# A nanobody against DNA polymerase III subunit chi

The target was subunit chi of DNA polymerase III, part of the machinery that copies the chromosome in Gammaproteobacteria. The site lay along one helix and the loop and strand that follow it.

Target sequence: MKPQVDFYILHTQTRQASTRLSCQLVDKAWHQGYRVYIQTHSIAQAQQFDVMLWIFKEESFLPHDIYPDVLSSAPIQIGYTEQVCEGFDVLINLTEAVPPFFDQFKRIADIVDDTHKAREAGRNRYRFYSRKGLMLKTHEIHR

Starting nanobody: DVQLVESGGGLVQPGGSLRLSCAASESIASIYAMAWYRQGPGEQRELVAVILRSGGTYYADSVKGRFTISRDNAKNMVYLLMSNLRPEDTAVYYCNRKGPRPWGQGTQVTVSS

The predicted pose of the binder on its target:
Amino acid sequence: MKPQVDFYILHTQTRQASTRLSCQLVDKAWHQGYRVYIQTHSIAQAQQFDVMLWIFKEESFLPHDIYPDVLSSAPIQIGYTEQVCEGFDVLINLTEAVPPFFDQFKRIADIVDDTHKAREAGRNRYRFYSRKGLMLKTHEIHR
Amino acid sequence: DVQLVESGGGLVQPGGSLRLSCAASESIASIYAMAWYRQGPGEQRELVAVILRSGGTYYADSVKGRFTISRDNAKNMVYLLMSNLRPEDTAVYYCNRKGPRPWGQGTQVTVSS
């Protein structure tokens, strides 16, 4: 099955805008009954996101762990390598490249920061998915 | 439900130190996030520090560099080491886990010369 890809294009220079949006997307997907995997580019980014999921909203309860550092059945997991565990529905990609395991998911959320570098990398990921024949949708985010 | 009991508060002079303790009635090893909060007179409760099962920590800007949160899973304890205390740190301090759970009684910290 080919994933559906949703691009989220940020039009704001506010720091942490992409992190805040990503946390909101995790929250929404989890409450819709989806298992969510967040791909980051490093252990440092994974650890930052780990903290943010607990504090971005006082009443939030989003059970999550970092894969593979914690062996866990948590419905939300944060990765920083090219390895992924099975059984997840939604990929949230915070990296510049398309993860090699992208096709294991039903849906992909792709976040594009408001910088020239991020926009260029986002265009490259868009072209990759388009060449693979995936369904693509774009959302413009003005804060 | 896990029971959490705060202790270690007291009266201390500015610049002093205190260590707050949070004793859990059952294992905290599986609890994703433990946190300290505080509520000053007439104020809303605010998040002070978080420690995650993964080892990650977070501190509010007002306490960063002065406070240290830690957990001892073997003893089912969470601690808040407070250094260089200021009068504005005066509050009732509460320990809690992230998630739907009622607040405990807290422990009073008073910083006064």

Numbering runs sequentially along each chain, without an antibody scheme. The target's helix presented hydrophobic Val51, Trp54 and Ile55, with acidic Asp50 and Asp65 nearby. All structures and effects on binding were computed predictions, not measurements. Each mutant was built from, and compared with, the best design so far, called the template.

## CDR1 and the target's Trp54

Tyr32Val replaced a CDR1 ring that lay against target Trp54, Pro63, His64, Asp65 and Ala74. Its predicted effect on binding was unfavorable. The mutant could not be placed reliably on the target, perhaps because a branched, purely hydrophobic side chain suited this partly polar patch poorly.

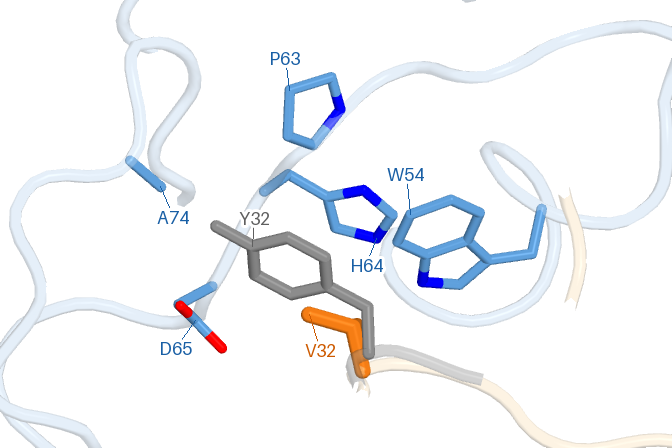
Tyr32Val overlaid on the template's pose near target Trp54, His64 and Asp65, with the old side chain gray, the new one orange and target residues blue. Here and below, any dashes link polar atoms that lie close in one sampled model; the text goes by what most predictions agree on, which may be fewer bonds.

Ser30Gly removed a CDR1 side chain with no lasting target contact. The complex was predicted to hold about as tightly as before, and the template kept its serine. Glycine made no lasting contact either, suggesting that this position lay outside the interface.

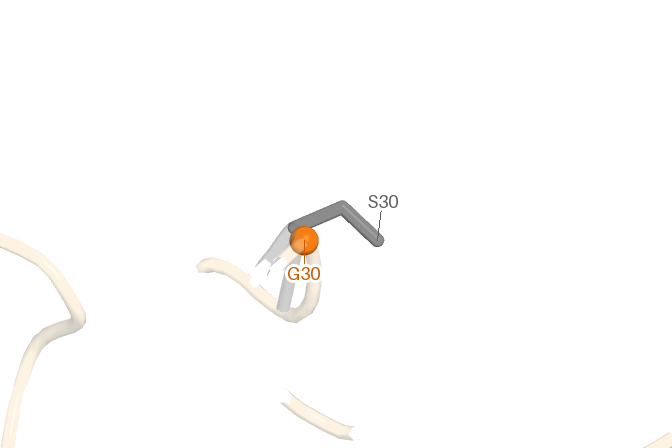
Ser30Gly, with no target residue close enough to draw.

Tyr32Asn/Met34Leu/Leu52Ala/Gly99Lys spanned all three binder loops. Alongside the contacts of Tyr32, Leu52 had rested on target Asp50, Val51 and Trp54, Gly99 had grazed target Phe61, and Met34 had no steady partner. Carrying these replacements, the binder was predicted to bind better, and it became the template.

Asn32 still met target Trp54, Ala52 only brushed target Asp50 and Val51, and Leu34 and Lys99 made no steady contact. Binder Val50 now reached target Ile55 and Ser54 gained a backbone hydrogen bond to target Gln47, although Lys98 lost its bond to target Glu58. Smaller side chains may have let CDR2 settle closer to the helix, but no replacement was tested alone.

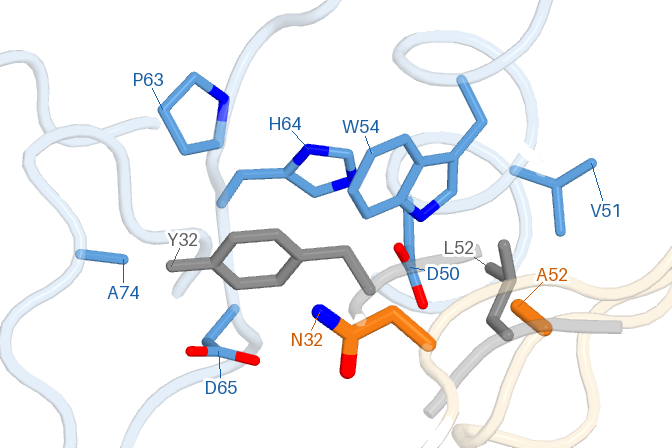
Tyr32Asn and Leu52Ala near target Asp50, Val51, Trp54 and Asp65.

## CDR2 along the helix

Ala52His/Arg53Ser/Gly56Pro changed the binder's new alanine, an arginine salt-bridged to target Asp65, and a glycine that skimmed target Gln47 and Val51. The computed call was strongly unfavorable, and no dependable complex emerged. Histidine may have crowded the helix, while serine gave up the charge pair and proline restricted the loop's backbone.

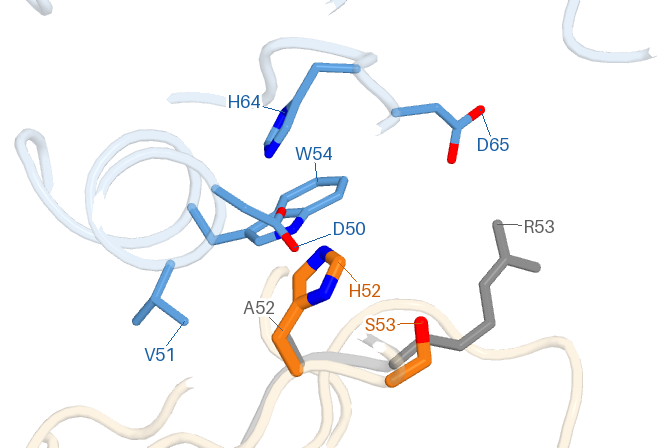
Ala52His and Arg53Ser overlaid on the template's pose near target Asp50, Trp54 and Asp65.

Gly56Asn/Tyr58Thr/Lys98Ile altered the same glycine, a tyrosine lying on target Val51 and Ile55, and a lysine that leaned on target Trp54 and hydrogen-bonded to its backbone. The complex was predicted to be far weaker than the template's. Its geometry was uncertain, but threonine was plausibly too short to cover the hydrophobic surface under the tyrosine ring.

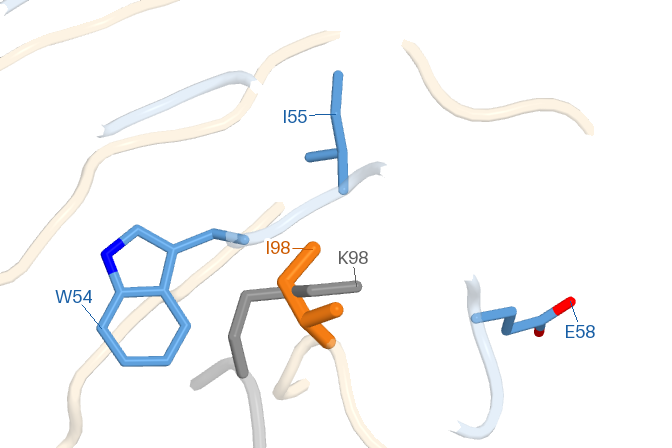
Lys98Ile near target Trp54, Ile55 and Glu58.

Val50Tyr/Arg53His/Tyr58Met/Lys98His replaced binder residues that together touched target Val51, Trp54, Ile55 and Asp65. This binder was expected to bind far worse than the template. It had no convincing placement, possibly because tyrosine overfilled the space beside target Ile55 and mostly uncharged histidine was a poor substitute for arginine.

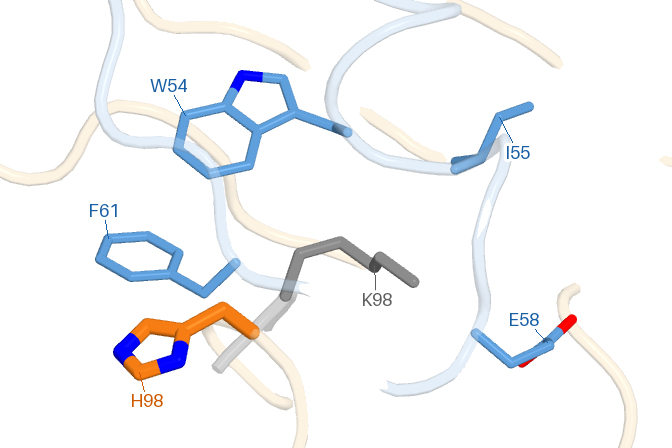
Lys98His near target Trp54, Ile55, Glu58 and Phe61.

Ala33Thr/Arg53Tyr/Gly56Ala enlarged a CDR1 alanine that sat against target Trp54, and also changed CDR2's salt-bridging arginine and the glycine by the helix. The prediction was strongly unfavorable. No trustworthy contacts could be read, though added bulk at the two small positions or the lost charge could have been responsible.

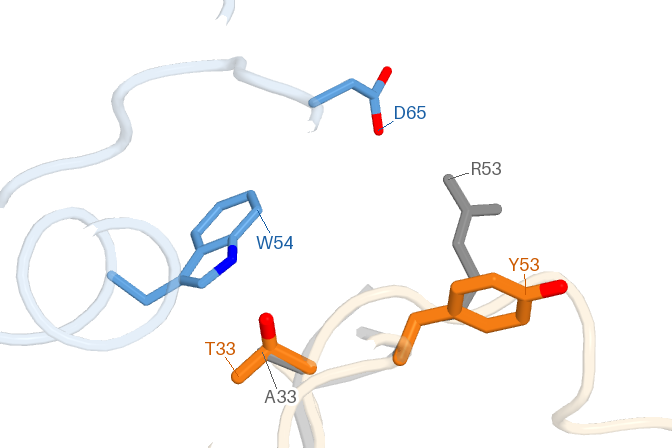
Ala33Thr and Arg53Tyr overlaid on the template's pose near target Trp54 and Asp65.

Asn32Ser/Ser54Tyr/Gly56Lys/Thr57Gly involved the binder's asparagine on target Trp54, its serine hydrogen-bonded to target Gln47 and Asp50, and two residues in light contact with target Val51. Modelled binding was much weaker, with no settled arrangement. A tyrosine probably could not put its hydroxyl where the short serine had met the aspartate.

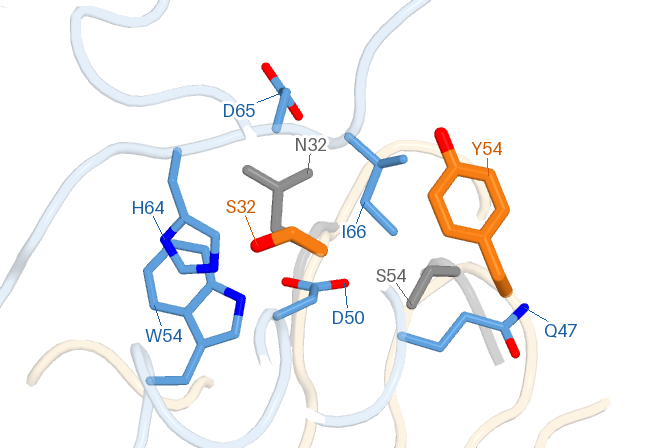
Asn32Ser and Ser54Tyr overlaid on the template's pose near target Gln47, Asp50 and Trp54.

Val50Ile/Ser54Thr/Gly56Thr enlarged the binder's valine on target Ile55, its serine at target Asp50 and its glycine near target Val51. With these replacements, the binder was predicted to bind far worse. Its position was unresolved, and one reading is that this face of CDR2 had little room even for modest additions.

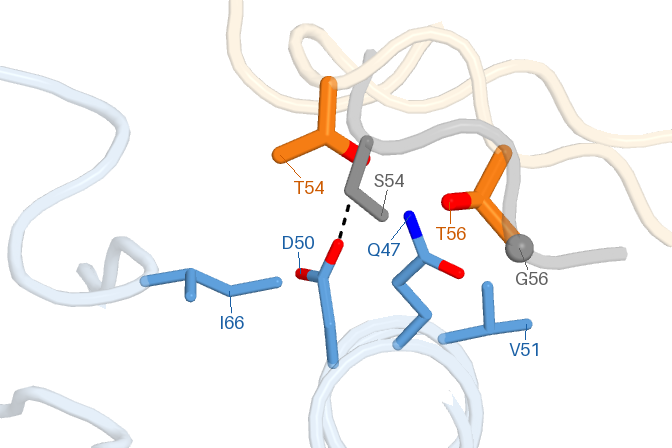
Ser54Thr and Gly56Thr near target Gln47, Asp50 and Val51.

Asn32Trp/Ala52Asn/Thr57His/Tyr58Met changed the binder's asparagine at target Trp54 and three CDR2 residues around target Val51. The computed effect was strongly unfavorable. No clear binding mode remained, perhaps because three larger side chains crowded the helix while the ring at binder position 58 was lost.

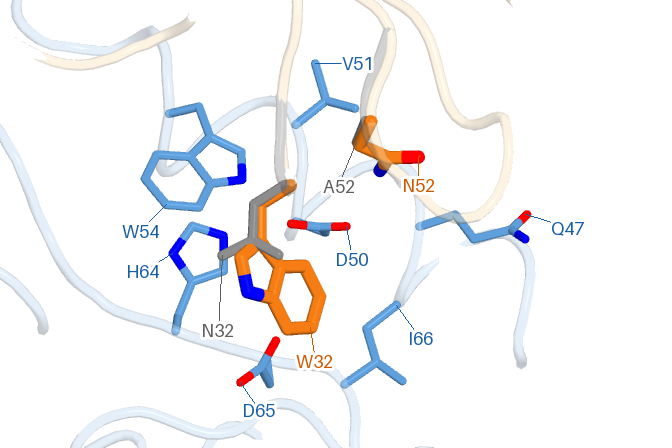
Asn32Trp and Ala52Asn overlaid on the template's pose near target Asp50, Val51 and Trp54.

Tyr58Leu changed only the binder ring that covered target Val51 and Ile55. The complex was predicted to hold less tightly than the template's and could not be modelled with confidence. Since leucine is also hydrophobic, the tyrosine's reach, flat shape or hydroxyl probably mattered.

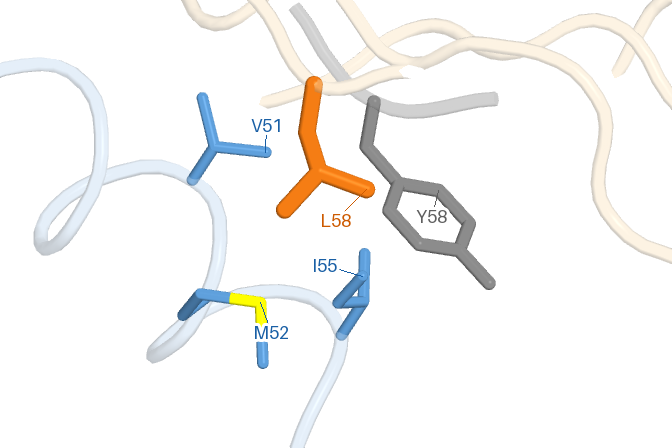
Tyr58Leu near target Val51, Met52 and Ile55.

## CDR3 and CDR2 around the helix and adjoining loop

Thr57Ile/Lys98Val/Pro100Gly replaced the binder's threonine grazing target Val51, its lysine bonded to target Trp54, and a proline that by now had no steady contact. The binder was predicted to bind far better, and this mutant became the template.

Ile57 still only grazed target Val51, while Val98 rested on target Ile55. Binder Lys99, previously without a steady partner, now hydrogen-bonded to the backbone of target Trp54, Phe56 and Lys57. Exposed carbonyl oxygens at the end of a helix suit a lysine's positive tip. Valine and a flexible glycine may have let CDR3 turn it toward them, although the three replacements shared the credit.

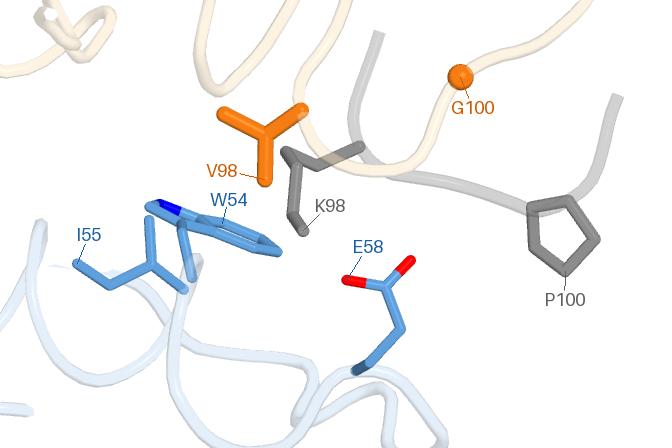
Lys98Val and Pro100Gly near target Trp54, Ile55 and Glu58.

Arg53Tyr/Ser54Ala/Gly55Pro/Gly56Ala rewrote the tip of CDR2, which had made polar bonds to target Gln47, Asp50 and Asp65, its glycines brushing the helix. The computed call was strongly unfavorable, and the binder's placement was unclear. Removing a charge and a hydroxyl while stiffening the turn could account for that.

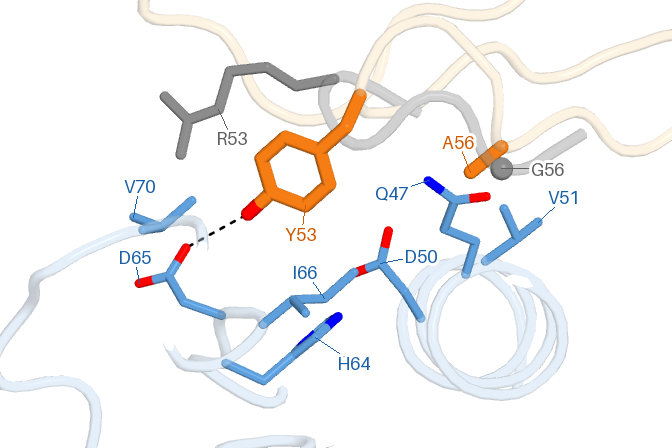
Gly56Ala and Arg53Tyr near target Gln47, Val51 and Asp65.

Val50Ala trimmed a CDR2 side chain that pressed on target Val51 and Ile55. The complex was predicted to hold more tightly, so the replacement joined the template. Alanine touched both residues only lightly, and the contacts alone did not explain the gain. It may have relieved crowding against the helix.

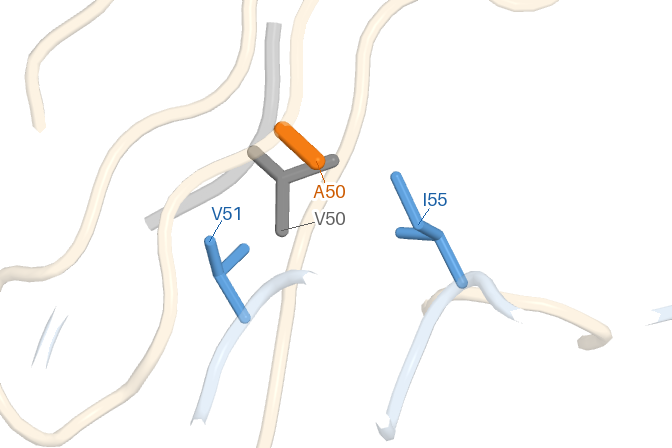
Val50Ala near target Val51 and Ile55.

Asn32Val/Ile51Leu/Val98Ser/Lys99Tyr altered the binder's asparagine on target Trp54, a noncontacting isoleucine and the valine on target Ile55. It also removed the lysine whose bonds to the target backbone now extended to Ser60. The binder was expected to bind far worse, and no reliable complex was found. Tyrosine probably could not reproduce the lysine's network, and serine offered little hydrophobic surface.

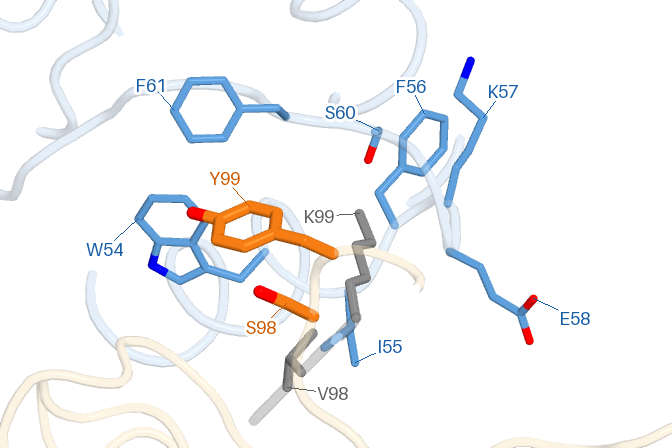
Lys99Tyr and Val98Ser near target Trp54, Ile55, Phe56, Lys57 and Ser60.

Asn32Gln/Ser54Arg/Gly56Phe/Tyr59His changed binder residues touching target Gln47, Asp50, Val51 and Trp54, plus a tyrosine with no lasting contact. Predicted binding was far weaker than the template's, with an uncertain geometry. Arginine could in principle pair with target Asp50, but both it and phenylalanine were probably too large for this turn.

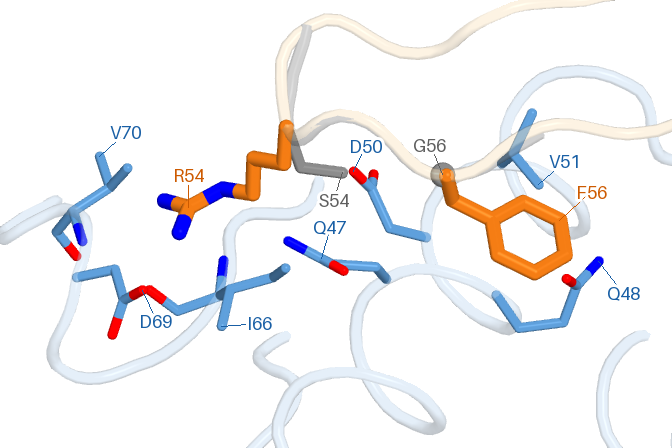
Gly56Phe and Ser54Arg overlaid on the template's pose near target Gln47, Asp50 and Val51.

Ala52Pro replaced the CDR2 alanine that now nestled against target Val51. Its predicted effect was strongly unfavorable, leaving no credible placement. Proline is fairly small, so its rigid ring and missing backbone amide hydrogen may have mattered more than its size.

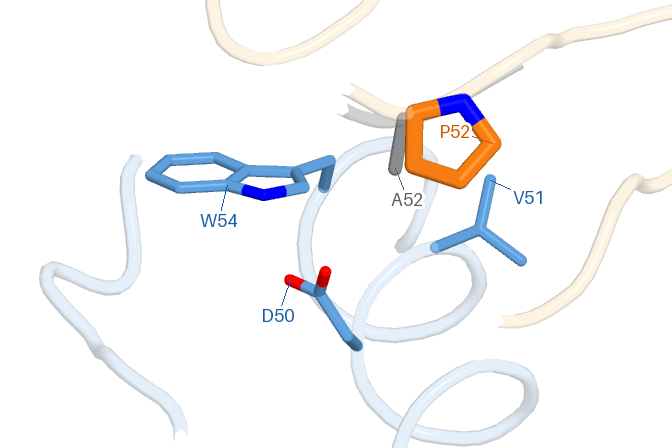
Ala52Pro overlaid on the template's pose near target Asp50, Val51 and Trp54.

## The whole interface

The best design carried Tyr32Asn/Met34Leu/Val50Ala/Leu52Ala/Thr57Ile/Lys98Val/Gly99Lys/Pro100Gly. It was predicted to bind far better than the starting nanobody, with a confidently modelled interface.

Final sequence: DVQLVESGGGLVQPGGSLRLSCAASESIASINALAWYRQGPGEQRELVAAIARSGGIYYADSVKGRFTISRDNAKNMVYLLMSNLRPEDTAVYYCNRVKGRPWGQGTQVTVSS

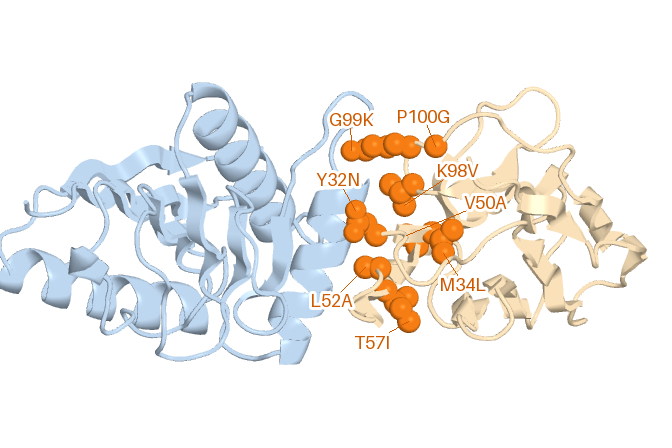
The final complex, with the target pale blue, the binder pale orange and side chains that differ from the start as orange spheres.

In this model, binder Ile57 made a backbone hydrogen bond to target Gln48. Framework Asp61 formed a salt bridge with target Arg15, although the binder's like-charged Lys64 also lay near that arginine. The earlier bridge from binder Arg53 to target Asp65 was no longer among the contacts.

The predictions favored a binder that covered the target's hydrophobic helix and made polar bonds on either side. That meant compact Asn32 and Ala33 against target Trp54, aromatic Tyr58 across target Val51, Met52 and Ile55, and aliphatic Leu47 and Val98 on target Ile55. The binder's small, polar Ser54 bonded to target Gln47 and Asp50, while its long, positive Lys99 reached the backbone at the helix's end.

They also favored a low profile in CDR2, with alanine at binder positions 50 and 52. Valine at 32, proline at 52 and leucine at 58 were each disfavored alone. Every mutant that replaced binder Arg53, Ser54 or Gly56 fared far worse, though always alongside other changes, so the predictions favored leaving that turn intact and free of added bulk.